# Variants of a nanobody against RecX

The starting design is a nanobody (VHH) modelled against a largely helical surface of the regulatory protein RecX from Haemophilus ducreyi.

Target: MPKYTAVNYLIYLLSKRDYSEYDLRNKLIQKQYDTDEIEHAIQQAQLNNWQNDERYCASFIRYRSQQGIGPRRLKQELRLKGIKDYLISEQLQNTEIDWFSLAELLFEKKRPLDWNIKVKQKMWRFMLSRGFYNEHFSHLMDLEEVSKEYE

Starting design: AVQLQASGGGFVQPGGSLRLSCAASGFTFKTLFNGWFRQAPGKEREFVSSITGSTGGTNYADSVKGRFTISRDNSKNTVYLQMNSLRAEDTATYYCAKIVIDSFYPQQTYWGQGTQVTVSS

The two are predicted to dock like this:
């Protein structure tokens, strides 16, 4: 028998950090609570606004973007957290985050000393791997290349 | 930032009572819930009780249900834990927590420094 009821264990988990519904459910499954008790605990958490996927998604986007993660990778990470695609899309469309500015900040932090075709290709792949789309950073590649040509 | 000050601990005989207080100061975001937790030496911190910010609904660990009562006074920004019929196994450091939400930052938890409760003859 688990030490806590599912609701009390859920409160304990939420005292430590925020959770998506999917992650919270998985934690309760790992503790071997019955399905009915799990669903009751999740329902109570949502009725009391202790857990909310929309809030979780908004906070995740804000927090991870500040770590230099772009929208394409954010979408992938949120899907792993069990956030529904329609919610991810809505939140990314409605965010006030300036992806162009964040891409520029990341680019400047990683600015290479040499600028040649191989370095440009590596930097391009890096920006894509961080989850930025081409439109967010391609102008930075062109501006740097023009500058190097004239010097 | 929020600071929590837990107080009201002490020494008490079995069957006795204590009332813990958790006063919050500083700027706060919307509270999801306040909680009381406890930790005996060598043991993990465990949930004792909670009160929901929006509804005032309460939850209790089975080991304290019927003996402990959580309450709040919003005018004093303070949460209380009335502990009655105290037992030796209630001996622990009691920590209060305030779980808050913010639209710009991840959910945050603030902890008080703890107050010692010792139940002994």

Numbering is sequential along each chain, not by an antibody scheme, and residues are the binder's unless assigned to RecX. All three CDRs and part of the framework meet the target. F33, F37, F47 and I99 cover the helix bearing RecX I11 and S15, T52 lies against RecX W50, and CDR3 reaches RecX R55 and R62. All structures and outcomes here are computed, not measured. Each round mutates the template, the best design so far.

Round 1. T52S/I101Y/Q107E alters T52, which touches RecX N48 and W50; I101, which rests on RecX R55; and Q107, which hydrogen-bonds to the backbone of RecX L14 and R17. Under these mutations, predicted affinity drops sharply, and the template stays. No reliable pose emerges. Glutamate cannot donate hydrogen bonds as glutamine does and may repel RecX D18, but no single mutation can be blamed.

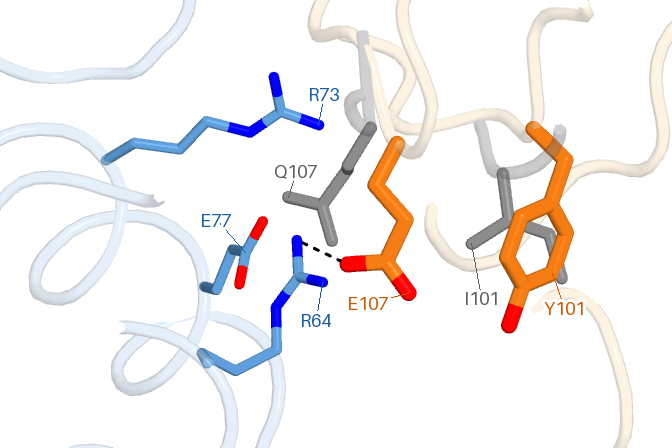
Q107E and I101Y with RecX R64, R73 and E77, the old binder laid onto the new pose (old side chains gray, new ones orange, target residues blue). Here and below, any dashes link polar atoms that lie close in one sampled model; only those that persist from model to model count as bonds in the text.

Round 2. F33Q replaces a CDR1 ring that sits against RecX I11, L14, S15 and W50. The predicted consequence for complex formation is a large loss, and F33 stays. The binder cannot be placed with confidence, probably because a polar amide suits this mostly nonpolar patch poorly.

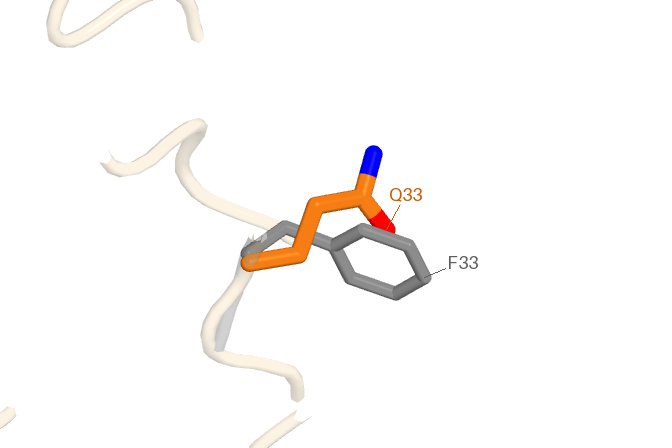
F33Q, with the old binder laid onto the new pose and no target residue near enough to draw.

Round 3. F33W puts a larger ring at the same contact with RecX I11, L14, S15 and W50. In this variant, the binder's modelled hold is far weaker, and the mutation is dropped. The pose is again uncertain; the indole may be too bulky for the space.

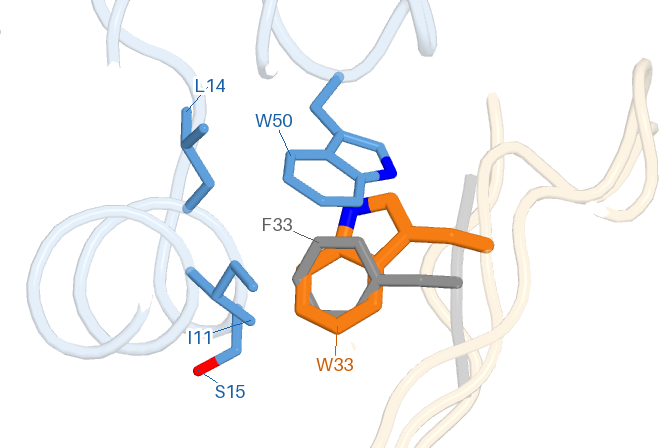
F33W with RecX I11, L14, S15 and W50.

Round 4. T109H changes a CDR3 threonine that lies against RecX S15 and hydrogen-bonds to its backbone. The verdict is greatly reduced predicted binding, so T109 remains. No dependable contacts can be read. An imidazole probably cannot reproduce the small hydroxyl's bond so close to the target backbone.

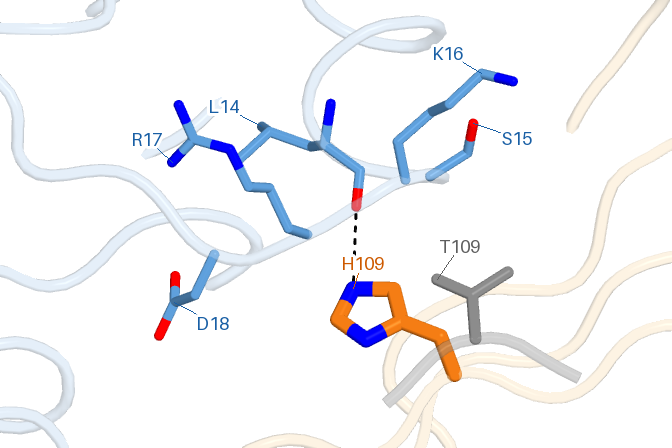
T109H with RecX L14 through D18.

Round 5. F104H exchanges the CDR3 ring resting on RecX R62. Under F104H, predicted affinity holds about steady, and the template stays. H104 only grazes RecX R62 and Q66. Elsewhere, E44 forms a salt bridge with RecX K3, Y105 meets RecX Y63 and P106 meets RecX S59, while T109 loses its packing against RecX S15. Either the phenyl contact matters little or these shifts compensate.

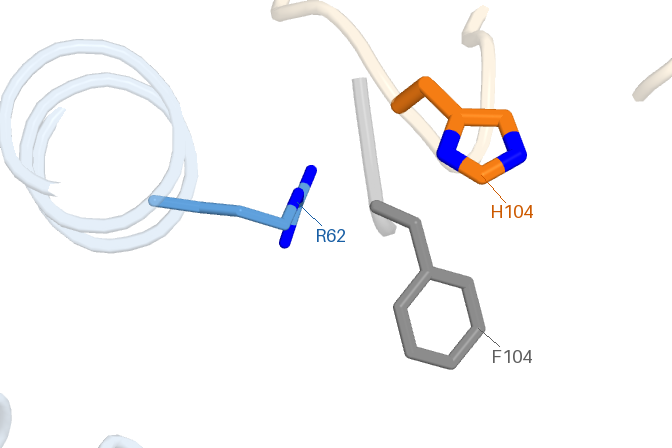
F104H with RecX R62.

Round 6. I99F/F104D/Q107L changes CDR3 residues touching RecX S15, R62 and the L14/R17 backbone, respectively. The computed effect on complex formation is a loss, and the set is dropped. F99 still meets RecX S15, D104 has no stable partner, and L107 touches RecX D18 without the backbone bonds. E46, Y105 and W111 gain contacts, while F33, I101 and S103 lose some. The missing glutamine bonds are a plausible cause, though not isolated.

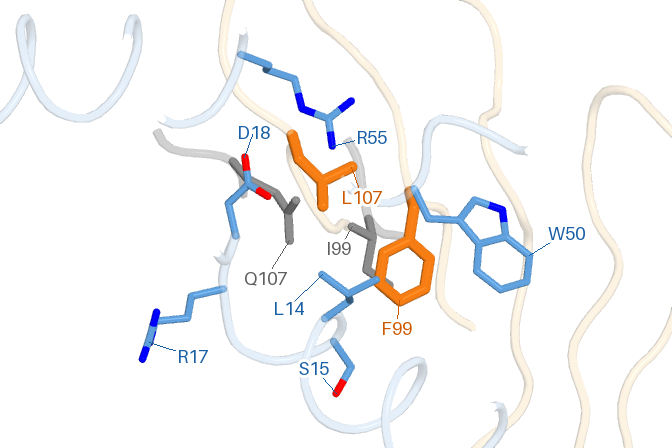
Q107L and I99F with RecX L14, S15, R17 and D18.

Round 7. P106V replaces a CDR3 proline lying against RecX Y63. In this variant, the predicted hold is stronger, and it becomes the template. V106 only brushes RecX S59, and the S103 backbone loses its hydrogen bond to RecX R62, so contacts do not explain the gain. Removing proline's constraint may let the loop settle more favorably.

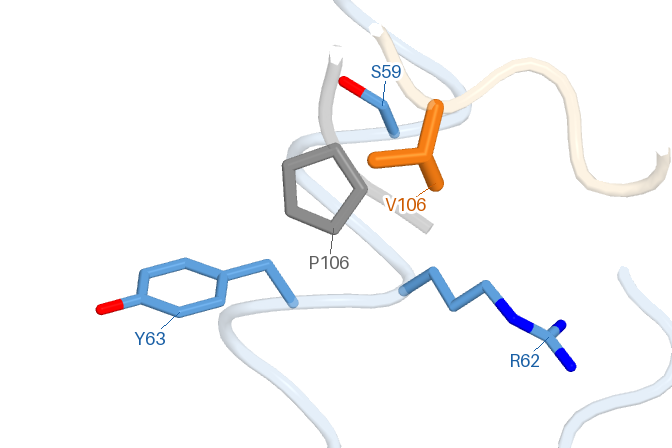
P106V with RecX S59, R62 and Y63.

Round 8. F33L/T52N/I101L alters the ring on RecX I11, L14, S15 and W50, the threonine bonded to RecX W50, and the isoleucine on RecX R55. The verdict is reduced predicted binding, and the template stands. L33 retains only RecX I11 and W50, N52 hydrogen-bonds to RecX N48 instead, and L101 keeps RecX R55. Despite new contacts by L32, S50 and I99, F104 leaves RecX R62 and Q107 loses its bond to RecX R17. These losses may contribute.

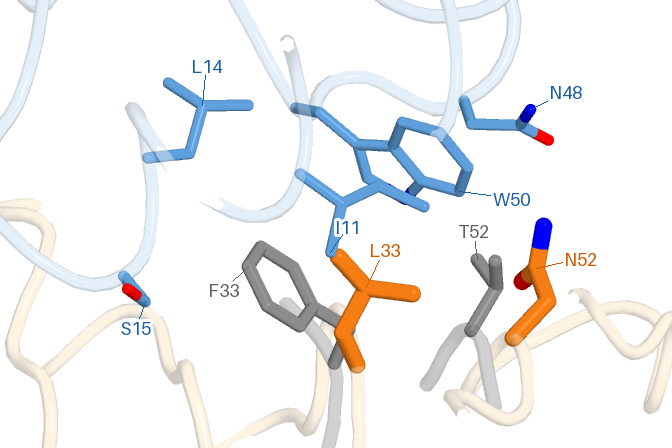
F33L and T52N with RecX I11, L14, S15, N48 and W50.

Round 9. T52D puts a charge where CDR2 touches RecX N48 and hydrogen-bonds to RecX W50. Under T52D, expected affinity is about level, and the template stays. D52 preserves those interactions, probably because its carboxylate can accept a bond from the indole. E44 and E46 gain contacts at the target's N terminus, while E46 loses a salt bridge with RecX K3.

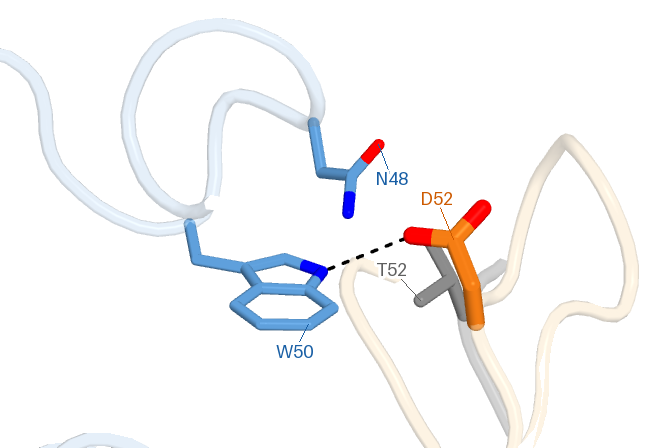
T52D with RecX N48 and W50.

Round 10. I101L swaps the side chain on RecX R55 for its isomer. It makes no appreciable difference to predicted complex formation, and the template is unchanged. L101 keeps the contact, suggesting that either aliphatic shape can lie along the arginine.

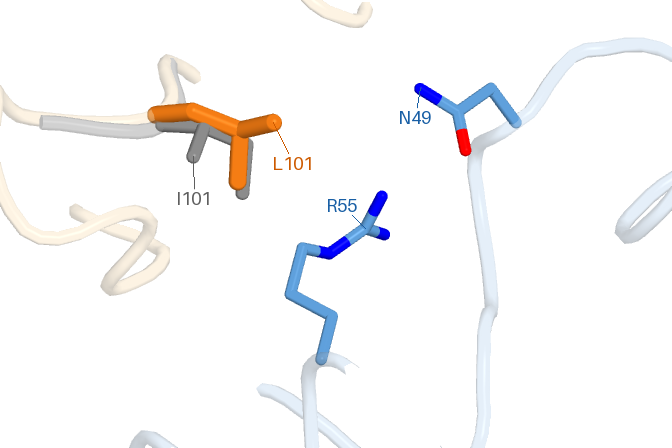
I101L with RecX N49 and R55.

Round 11. F33H/T55H/Q107N changes the ring on the RecX I11/W50 patch, a CDR2 threonine grazing RecX N48, and the glutamine bonded to RecX L14 and R17. In this variant, the modelled hold is far weaker, and the set is discarded. The pose is unreliable. Polarity at position 33 or an amide too short at 107 could be responsible, but the effects are not separated.

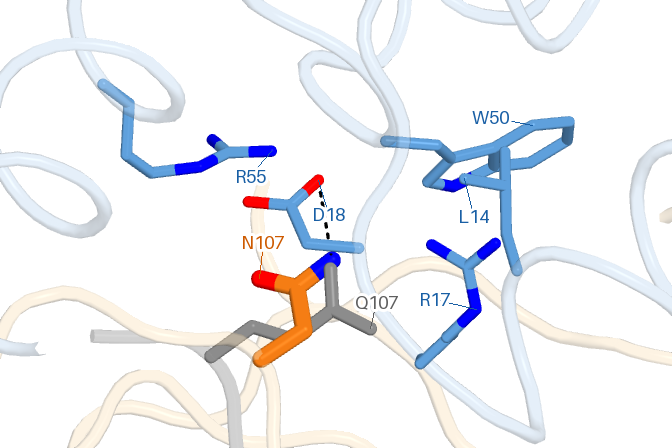
Q107N with RecX L14, R17, D18, W50 and R55.

Round 12. T52D/I101L/Y105N alters the contacts with RecX N48, W50 and R55, including a CDR3 tyrosine that only skims RecX R55 and S59. The verdict is improved predicted binding, and all three mutations enter the template. D52 and L101 keep their predecessors' contacts, while N105 settles against RecX R55. Since T52D and I101L are each neutral alone, the gain likely involves the smaller, polar N105, by itself or in combination.

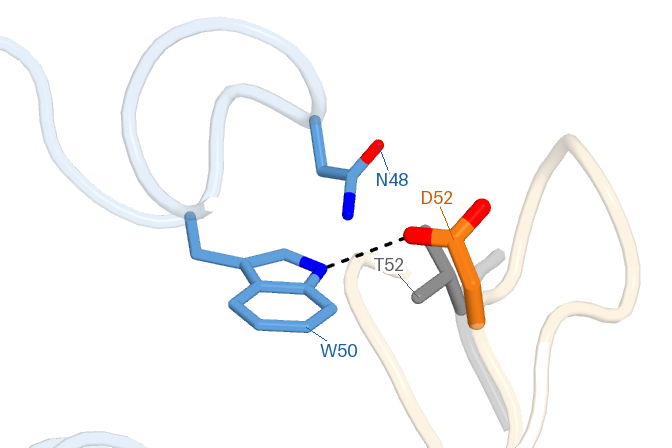
T52D with RecX N48 and W50.

Round 13. F33I places a branched aliphatic side chain where the ring meets RecX I11, L14, S15 and W50. Under F33I, predicted affinity rises slightly, and the variant becomes the template. I33 keeps RecX I11 and W50, while S50, I99 and W111 gain contacts with RecX I11, L14 and S15, respectively. A compact nonpolar residue may let its neighbors close in, although similar shifts accompany L33 in the lower-ranked combination of round 8.

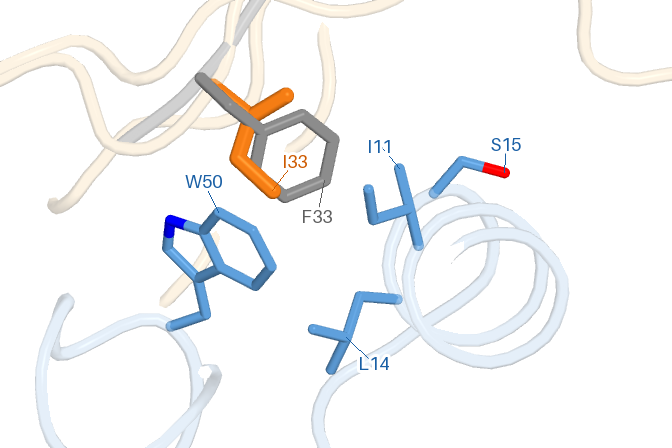
F33I with RecX I11, L14, S15 and W50.

Round 14. D52N neutralizes the residue that touches RecX N48 and hydrogen-bonds to RecX W50. Predicted complex formation is essentially unchanged, and D52 stays. N52 bonds to RecX N48 and rests on RecX W50. The L32 backbone gains a hydrogen bond to RecX W50 and N59 gains one to RecX N8, while F47 loses packing against RecX Y4. The charge therefore appears dispensable.

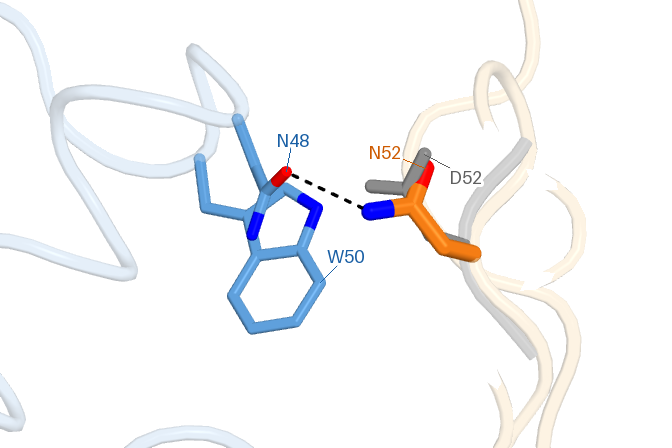
D52N with RecX N48 and W50.

The best design is that of round 13, F33I/T52D/I101L/Y105N/P106V. It ranks far above the start in predicted binding, with a confidently modelled interface.

Final design: AVQLQASGGGFVQPGGSLRLSCAASGFTFKTLINGWFRQAPGKEREFVSSIDGSTGGTNYADSVKGRFTISRDNSKNTVYLQMNSLRAEDTATYYCAKIVLDSFNVQQTYWGQGTQVTVSS

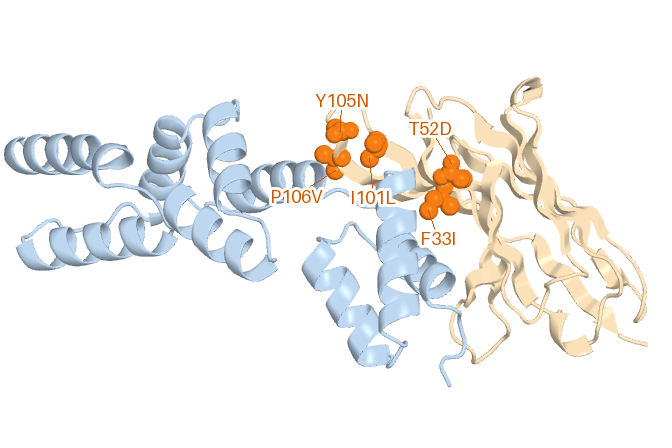
The final complex, with RecX pale blue, the binder pale orange and side chains that differ from the start as orange spheres.

The predictions favor nonpolar cover for the RecX surface around I11, S15 and W50, supplied by I33, F37, F47, I99 and W111. At position 33, isoleucine slightly outranks phenylalanine, whereas polar glutamine and bulky tryptophan fare far worse. They also favor keeping Q107 and T109, which hydrogen-bond to the target backbone: every variant replacing either ranks lower, although Q107 is never changed alone.

Position 52 accepts a small hydrogen-bonding residue (threonine, aspartate or asparagine) beside RecX N48 and W50. Along RecX R55 to R62, the preferred CDR3 has isoleucine or leucine at 101, probably asparagine at 105, and valine rather than proline at 106, while 104 tolerates phenylalanine or histidine.